This is a study of an antibody Fv, built from a heavy chain (HC) and a light chain (LC), against a bacterial DUF2132 domain-containing protein. Structures and outcomes alike are computed, not measured: a structure prediction model expects these effects, and real binding may differ.

Target, DUF2132 domain-containing protein: MTSQEQPRNPLHGLTLERIVTDLVDYYGWRELGRRVPVRCFNLDPSISSSLKFLRKTPWAREQVEQLYVQTRRADEREQQRRAKRAESSED

Starting design, HC then LC: VH: EVQLLESGGGVVQPGGSLRLSCAASGFTSTNYRSNWVRQAPGRGLEWVSAIFRNGGNTYYADSVKGRFTISRDNSKNTLYLQMNSLRAEDTAVYYCAKEVSRDRSIFGTFYLQYWGQGTLVTVSS VL: DIVMTQSPLSLPVTPGEPASISCRSSQSLPDTDFRNRLDWYLQKPGQSPQLLIYLASNRASGVPDRFSGSGSGTDFTLKISRVEAEDVGVYYCMQNFQIRRTFGQGTRLEIK

Backbone model:
């Protein structure tokens, strides 16, 4: 099988259910729906309905996965900034 | 200082109902997940239920699913466990436990760091 | 559910001596970040549980350095380098890999 892109999962080992669960826990349904404006997050949202929709909708799944990676990276950068402040404290 | 105080335990007949409460104080944010953990007399710890932060998703052990409902009232900083159709095997001390991120990450891993004193539920005829 | 199995279940120790508690999981506990989702708790007599070790090897705040955790995959160990009287209680491992957490049976540590 050849494709125009090699399948790569920068989220290796993560299930879609876990990705959605973590995002909903972090953002809430309302904010998640604002960041990724898809029907499953804005109309009677649930984990189950979101998984069903995202598994059938590759473009939406990609946006969700991109948001997860972006959120993790932003959090990691913030933790690095906090660690640098603690190291440079001269109390 | 973080404090958790459970209440609402007591003696109830099989098939009866109780509502447990856990009053929280001393938290500076809502970046935590809330849990109920129980311990039958002379036995080990058993995780019962959790309610997650912003989305409010709820999770249950198989042994209580369909009979117990976890909920919260953020205006009162109070966690609840509604227990219906109680059975003798539900007899236990019920602990409220809250988890926050240990690595100061907003999107981090969470651990059961804060525990209340427990409230005893006895189911007997 | 992931089953957690502790050994021994009863551990009498002479004060000043080391202690070691084993915990085995029915499933591998490293997550995609290679961090082992295994935590340890102590319940002292008459008290609520308290967190000792998270992610297999990290001490919680205020936990003395005589406590250490190690292991990976399915096999984990809690060690106390020099047992003190205040260490008496029941030690539990808990998997934190699944949302539905499960505890080991507990190891009762007693001074002999």
């Amino acid at each position: 099988m050849t494709s125009q892109e090699q399948p790569r999962n920068p989220l290796h080992g993560l299930t879609l259910e876990r990705i959605v669960t973590d995002l909903v826990d972090y953002y809430g349904w309302r904010e998640l729906g604002r960041r990724v404006p898809v029907r499953c997050f804005n109309l009677d949202p649930s984990i189950s309905s979101s998984l069903k929709f995202l598994r059938k909708t590759p473009w939406a799944r990609e946006q969700v996965e991109q948001l997860y990676v972006q959120t993790r990276r932003a959090d990691e950068r913030e933790q690095q900034r906090r660690a640098k402040r603690a190291e440079s404290s001269e109390d | 200082e973080v404090q958790l105080l459970e209440s609402g335990g007591g003696v109830v007949q099989p098939g009866g109902s109780l509502r447990l409460s856990c009053a929280a104080s001393g938290f500076t944010s809502t970046n935590y997940r809330s849990n109920w953990v129980r311990q039958a007399p002379g036995r080990g710890l058993e995780w019962v239920s959790a309610i997650f932060r912003n989305g409010g998703n709820t999770y249950y052990a198989d042994s209580v699913k369909g009979r117990f409902t976890i909920s919260r009232d953020n205006s009162k900083n109070t966690l609840y466990l509604q227990m219906n159709s109680l059975r003798a095997e539900d007899t236990a001390v019920y602990y409220c436990a809250k988890e926050v991120s240990r690595d100061r990450s907003i999107f981090g891993t969470f651990y059961l760091q804060y525990w209340g004193q427990g409230t005893l539920v006895t189911v007997s005829s | 559910d992931i089953v957690m199995t502790q050994s021994p279940l009863s551990l009498p120790v002479t004060p000043g001596e080391p202690a070691s508690i084993s915990c085995r999981s029915s499933q591998s506990l490293p997550d995609t970040d290679f961090r082992n989702r295994l935590d340890w708790y102590l319940q002292k007599p008459g008290q609520s549980p308290q967190l000792l070790i998270y992610l297999a090897s990290n001490r919680a705040s205020g936990v003395p350095d005589r406590f250490s955790g190690s292991g990976s995959g399915t096999d984990f160990t809690l060690k106390i380098s020099r047992v003190e009287a205040e260490d008496v209680g029941v030690y539990y491992c808990m998997q934190n890999f699944q949302i539905r957490r499960t505890f080991g049976q507990g190891t009762r540590l007693e001074i002999k």

Residues are numbered sequentially along each chain. In the predicted complex, the antibody sits mainly on the target's helices, with HC doing most of the work. R33 and R53 on HC form salt bridges with the target's D25, and F52 packs against T21 and D25. N54 hydrogen-bonds around D25 and Y26, while the backbone of G55 bonds to that of V24. In the third HC loop, F107 nestles among D22, Y26, Y68, T71, R72 and D75. LC reaches the target's edge, where D31 forms a salt bridge with R18 and T32 touches the loop at H12 and G13. This design is the first incumbent.

### Round 1: HC 104 and 105

What happens when two neighbors in the third HC loop change together, R to K at position 104 and S to D at position 105? R104 bonds through its backbone to the target's Q79 and lies near R82, a like charge. S105 hydrogen-bonds to D75.

The pair comes out behind in the prediction, and the incumbent stays. K104 keeps the backbone bond and D105 gains a salt bridge with R72, but the pose shifts, and HC I106 and LC D31 lose their bonds to D75 and R18. One likely reason is that D105 brings a negative charge near the acidic D75.

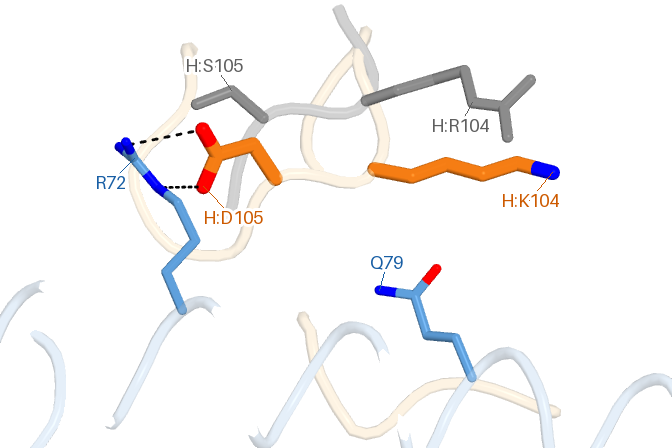
Close-up of R104K and S105D on HC near target residues R72 and Q79, with the old binder laid onto the new pose; old side chains are gray, new ones orange and the target's residues blue. Each close-up shows one of several predicted models, with close polar atoms joined by dashes; the description keeps to bonds found in a majority of the models.

### Round 2: HC 55 and 57

Can the second HC loop carry more bulk, with G to V at position 55 and N to Y at position 57? G55 offers only its backbone, bonded to that of V24. N57 grazes V24, W29 and I47.

This pair is expected to be a much weaker binder, so the incumbent is unchanged. The model finds no placement it trusts, which leaves no new contacts to read. Added bulk in a close-fitting loop may be the cause, though the pair cannot say at which position.

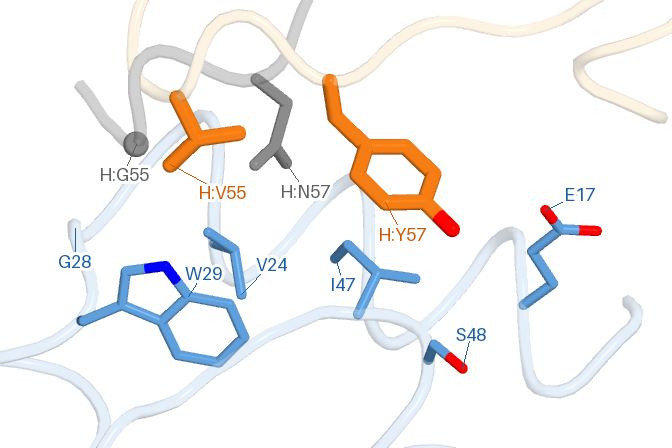
Close-up of G55V and N57Y on HC, with target residues E17, V24, G28, W29, I47 and S48.

### Round 3: HC 59

Y59 on HC makes only a light touch on the target's T21. Would a larger aromatic ring, Y to W at position 59, make more of it?

The substitution is predicted to diminish binding greatly, and the incumbent holds. Again no reliable pose emerges. As this is a single change, the loss belongs to tryptophan, whose larger side chain may simply not fit here.

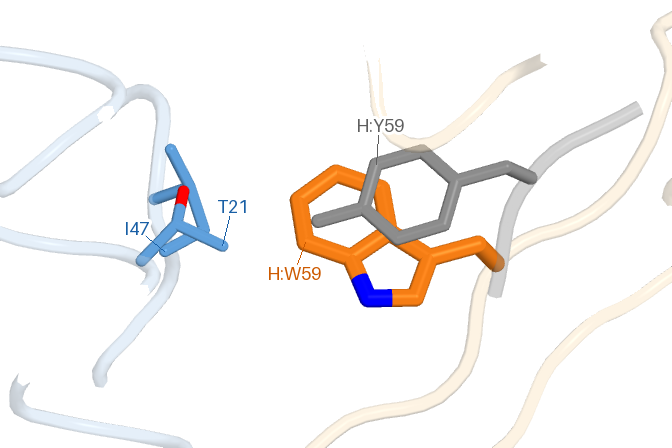
Close-up of Y59W on HC, with target residues T21 and I47.

### Round 4: LC 34

What does F to I at position 34 do, in the first LC loop, where F34 has no steady contact with the target?

Predicted affinity is about the same, so the incumbent is kept. I34 makes no steady contact either, and the salt bridge between LC D31 and R18 disappears without visible cost. Exchanging one hydrophobic residue for another probably matters little at a position that hardly meets the target.

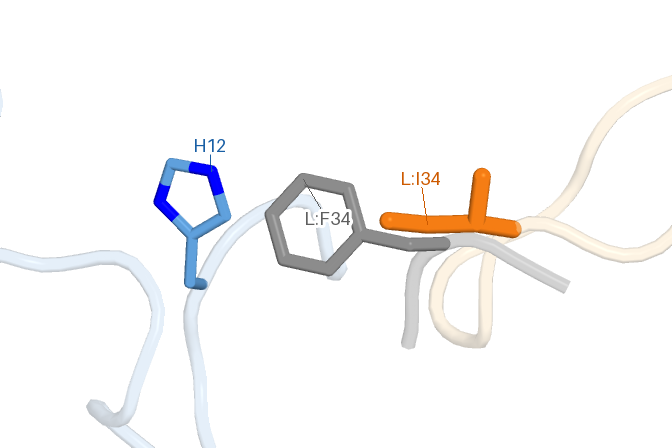
Close-up of F34I on LC, with target residue H12.

### Round 5: HC 54 and 107

Two busy HC residues change here: N to D at position 54 and F to L at position 107. N54 bonds to the backbone of D25 and Y26 and packs against Y26. F107 packs against six target residues and bonds to D75 through its backbone. Can slimmer or charged replacements hold on?

The model expects reduced affinity, and the incumbent remains. Neither new residue is placed with confidence. Leucine lacks the aromatic ring that fills the space among those six residues, which may contribute, but N54D could equally be at fault.

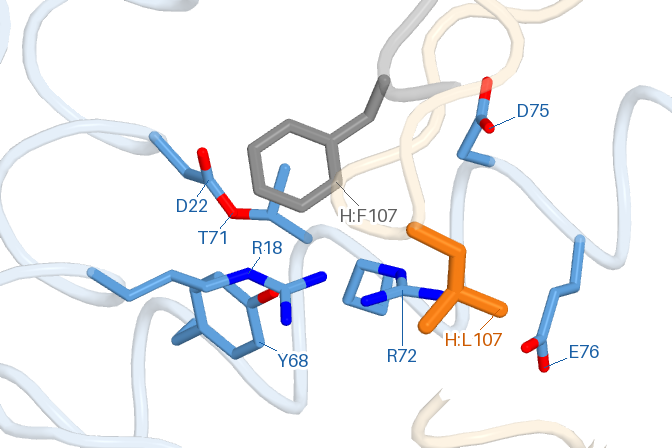
Close-up of F107L on HC, laid onto the earlier design's pose, with target residues R18, D22, Y68, T71, R72, D75 and E76.

### Round 6: HC 104 and LC 32

Now one substitution falls on each chain: R to G at position 104 of HC and T to Y at position 32 of LC. R104 has its backbone bond to Q79, and T32 touches H12, G13 and L14. Does a large ring on LC pay for a side chain removed from HC?

Together they are predicted to bind more weakly, and neither is carried forward. Y32 does spread over N9, P10, H12 and R72, and G104 bonds to R82 through its backbone. Yet HC N54 and G55 lose their backbone bonds to D25 and V24. The wider LC contact probably costs more in the second HC loop than it brings.

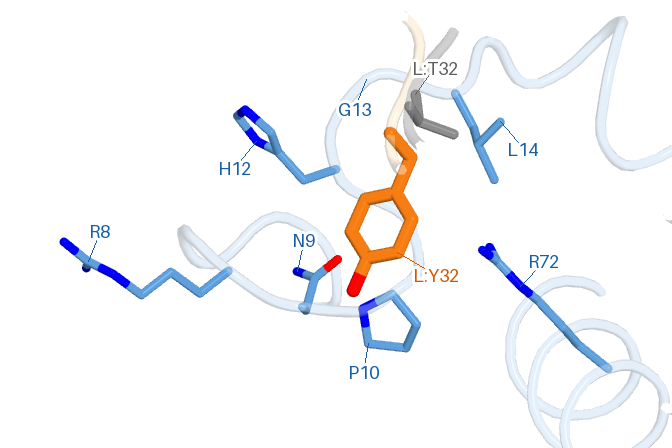
Close-up of T32Y on LC, with target residues R8, N9, P10, H12, G13, L14 and R72.

### Round 7: HC 55 and 106

How does the interface take two modest HC changes, G to S at position 55 and I to L at position 106? G55 has its backbone bond to V24. I106 packs against Y26 and bonds to D75 through its backbone.

It takes them badly: the pair falls far behind in the prediction, and the incumbent stands. No trustworthy pose is found. Even serine's small side chain may crowd position 55, but I106L shares the blame.

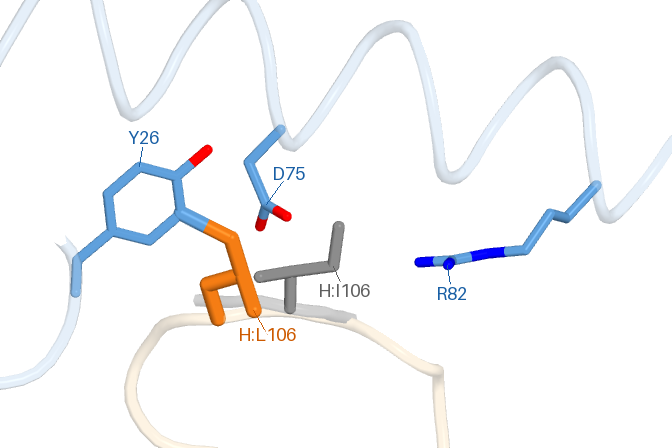
Close-up of I106L on HC, with target residues Y26, D75 and R82.

### Round 8: LC 32 and 37

Do two conservative LC substitutions, T to S at position 32 and R to K at position 37, register at all? T32 touches H12, G13 and L14, while R37 lies near R18, positive beside positive.

The prediction shows no real change, and the incumbent is retained. S32 touches only L14, and K37 still sits by R18. D31 loses its salt bridge with R18 while D33 gains one with R72. Lysine carries the same charge as arginine, so the unfavorable pairing likely persists.

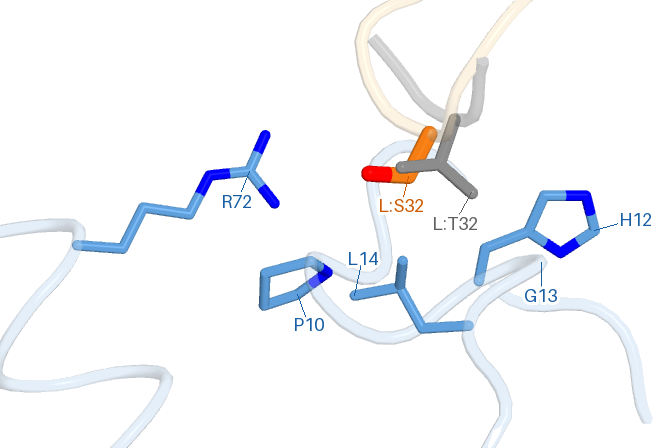
Close-up of T32S on LC, with target residues P10, H12, G13, L14 and R72.

### Round 9: HC 53 and 54

Can the positive charge move one place along the second HC loop, with R to L at position 53 and N to R at position 54? R53 forms a salt bridge with D25 and also bonds to it through its backbone. N54 bonds to the backbone of D25 and Y26.

The swap is expected to be a weaker binder, and the incumbent is untouched. L53 keeps only the backbone bond. R54 packs against D25 and bonds to the backbone of Y26, but gains no salt bridge. Losing the charge pair with D25 is the plainest explanation, although the two changes are not separated.

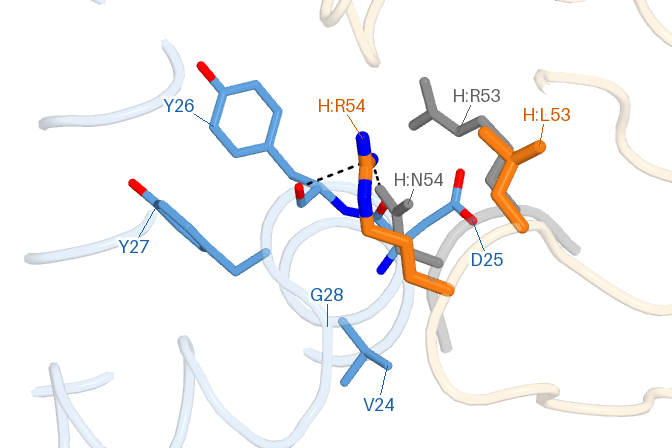
Close-up of R53L and N54R on HC, with target residues V24, D25, Y26, Y27 and G28.

### Round 10: HC 55 and 103

What if both positions turn hydrophobic, G to L at 55 and D to F at 103, on HC? G55 bonds to V24 through its backbone, and D103 only brushes Q79.

The pair is predicted to reduce affinity, and the incumbent stays in place. Neither side chain finds a dependable position. Valine, serine and now leucine at 55 have all fallen behind, each with a partner, so a shortage of room there looks likely but unproven.

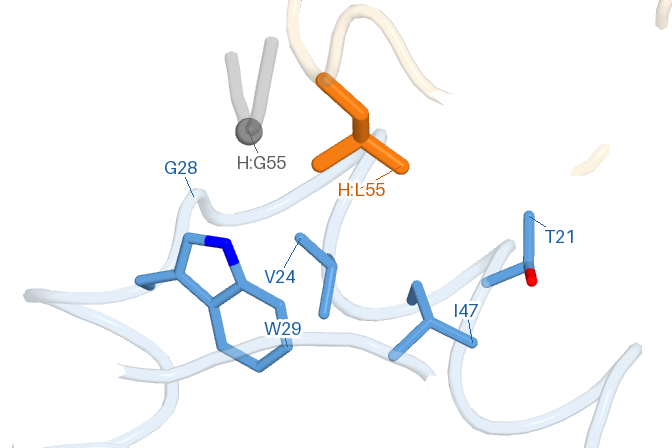
Close-up of G55L on HC, with target residues T21, V24, G28, W29 and I47.

### Round 11: HC 59 and 103

Y59 and D103 on HC barely meet the target, at T21 and Q79. Do Y to F at position 59 and D to Y at position 103 strengthen those touches?

Contacts grow, but predicted binding stays level, and the incumbent is kept. F59 packs against T21 and Y103 against R82. Meanwhile G55 loses its bond to V24, and R104 trades its bond to Q79 for contacts with Y26. Gains and losses may roughly cancel.

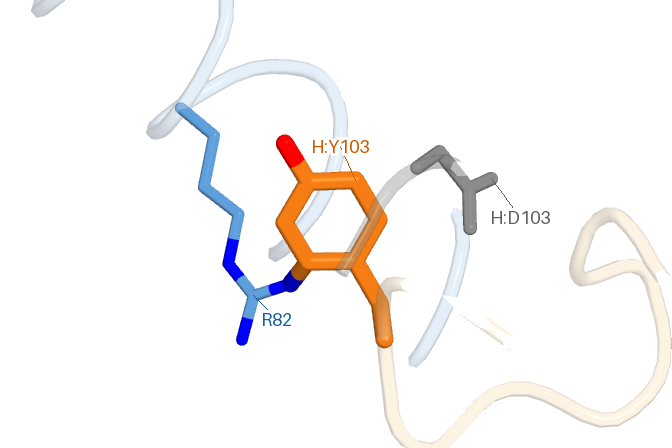
Close-up of D103Y on HC with target residue R82, the old binder laid onto the new pose.

### Round 12: HC 108

G108 on HC sits beside the well-placed F107 but has no steady contact itself. Is G to F at position 108 a chance to add one?

It adds a contact, yet comes out behind in the prediction, so G108 remains in the incumbent. F108 packs against R72, the pose shifts, and N54 and G55 lose their backbone bonds to D25 and V24. A large ring in place of glycine probably forces the loop to rearrange.

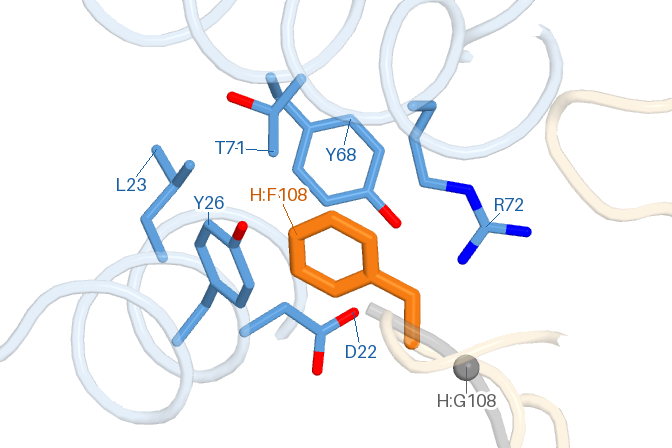
Close-up of G108F on HC, with target residues D22, L23, Y26, Y68, T71 and R72.

### Round 13: HC 103 and LC 31

What follows when each chain gives up an acid, with D to S at position 103 of HC and D to G at position 31 of LC? D103 grazes Q79, and D31 forms the salt bridge with R18.

The double change is predicted to bind more weakly, and the incumbent continues. The model gives no firm placement for either residue. The lost salt bridge is a tempting reason, but rounds 4 and 8 lose it too without falling behind, so the contacts leave this result unexplained.

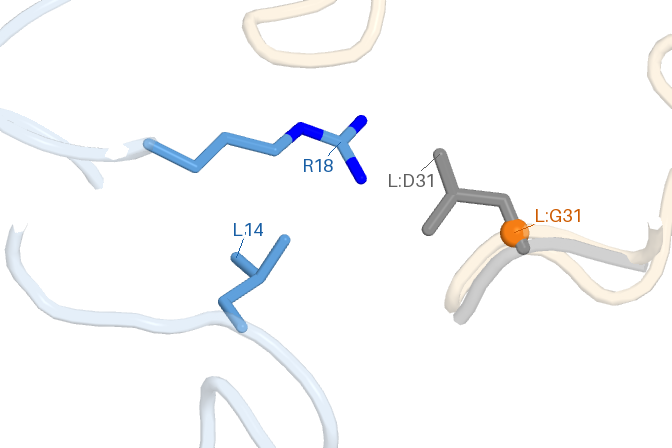
Close-up of D31G on LC, laid onto the earlier design's pose, with target residues L14 and R18.

### Round 14: HC 54 and 106

Consider N to Q at position 54 and I to R at position 106, both on HC. N54 bonds to the backbone of D25 and Y26, and I106 packs against Y26 while its backbone bonds to D75. Do longer, polar side chains serve here?

The pair is predicted to boost binding and becomes the new incumbent, with Q54 and R106 carried forward. Q54 keeps its side-chain bonds and packs against D25 and G28. R106 keeps the backbone bond but lies against R82, a like charge. Glutamine's extra length with the same polar group may help, though credit is shared.

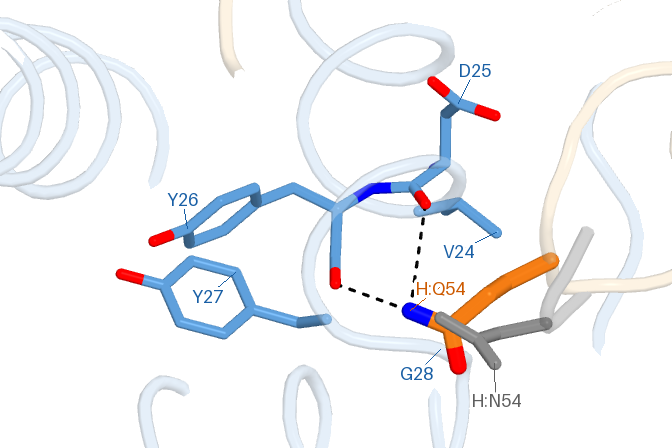
Close-up of N54Q on HC, with target residues V24, D25, Y26, Y27 and G28.

### Round 15: LC 37

In the new incumbent, R37 on LC lies near both R18 and R72 of the target, all three positive. What does R to T at position 37 change?

This single substitution is expected to enhance affinity, and T37 joins the incumbent. It makes no steady contact, and HC even loses a few, including Q54's bond to the backbone of D25. The likely benefit is relief from repulsion, which fits round 8, where lysine kept the charge and nothing improved.

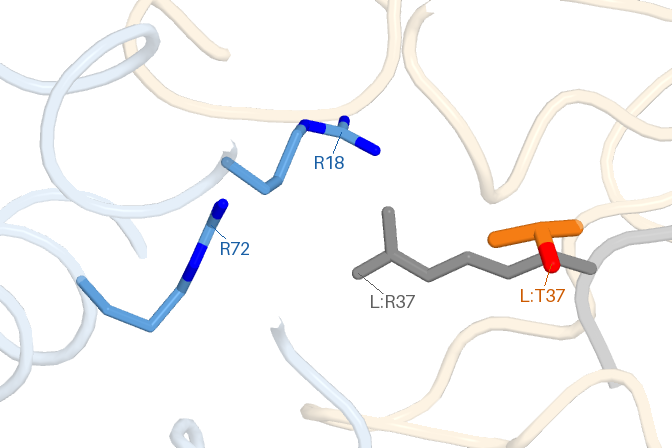
Close-up of R37T on LC, with target residues R18 and R72.

### Round 16: HC 57 and 106

Finally for these two HC loops, N to V at position 57 joins R to N at position 106. N57 packs against I47. R106 packs against Y26, bonds to D75 through its backbone and sits near R82. Are smaller, uncharged side chains a better match?

The pair comes out ahead in the prediction, and V57 and N106 enter the incumbent. V57 packs against V24 and I47, while N106 keeps its contacts with Y26 and D75 without the charge near R82. Q54 regains its bond to the backbone of D25. A nonpolar valine beside V24 and I47 is a plausible gain, but the pair shares the credit.

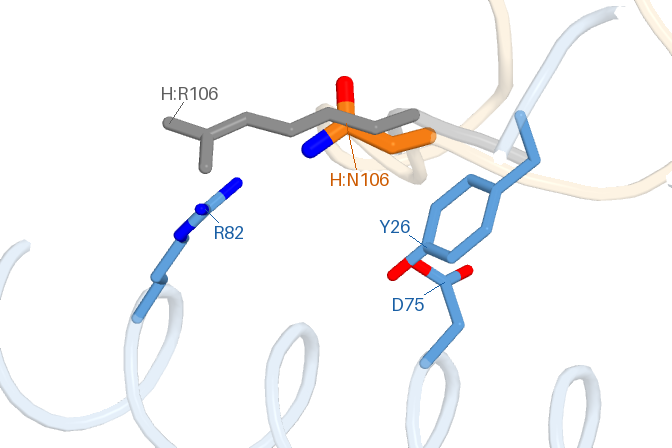
Close-up of R106N on HC, with target residues Y26, D75 and R82.

### What this target wants

The incumbent after round 16 is the best design overall, predicted to bind far more tightly than the start. It differs by N54Q, N57V and I106N on HC and R37T on LC.

Final design, HC then LC: VH: EVQLLESGGGVVQPGGSLRLSCAASGFTSTNYRSNWVRQAPGRGLEWVSAIFRQGGVTYYADSVKGRFTISRDNSKNTLYLQMNSLRAEDTAVYYCAKEVSRDRSNFGTFYLQYWGQGTLVTVSS VL: DIVMTQSPLSLPVTPGEPASISCRSSQSLPDTDFRNTLDWYLQKPGQSPQLLIYLASNRASGVPDRFSGSGSGTDFTLKISRVEAEDVGVYYCMQNFQIRRTFGQGTRLEIK

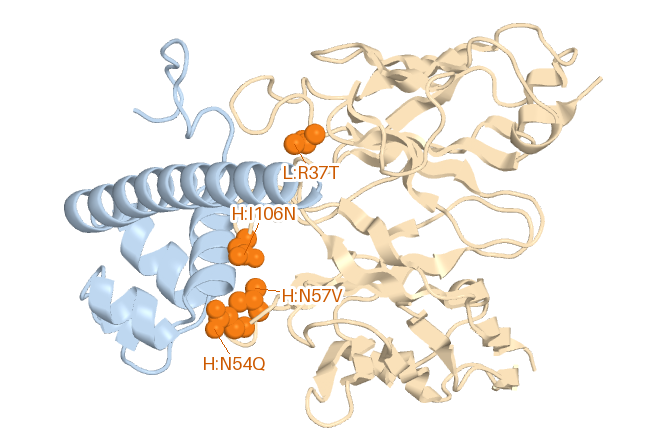
The whole final complex, with the target pale blue, the binder pale orange and the side chains that differ from the start shown as orange spheres.

The predictions favor positive charge on HC facing the target's acidic D22 and D25, supplied by R33 and R53. Replacing R53 with leucine falls behind, though alongside N54R. Position 54 favors a neutral, polar side chain that reaches the backbone of D25 and Y26: glutamine is in a winning pair, aspartate and arginine in losing ones. Position 57 seems to suit a compact nonpolar residue beside V24 and I47, and F107 an aromatic ring among D22, Y26, Y68 and T71. At 106, asparagine is in the best design, but its own share is unknown.

On LC, the helpful contacts are a salt bridge from D33 to R72, another from R100 to E17, and packing by F97 and I99. Position 37 is best left uncharged, the clearest lesson here because R37T was tested alone.

What to avoid is mostly bulk and misplaced charge. Tryptophan at HC 59 and phenylalanine at HC 108 each fall behind on their own. Every side chain tried at HC 55 does too, always with a partner, so keeping glycine is the cautious choice. Extra positive charge near R18 and R72 is also best avoided. Finally, a new contact is not a gain in itself: several substitutions add one and still trail, often as bonds elsewhere are lost.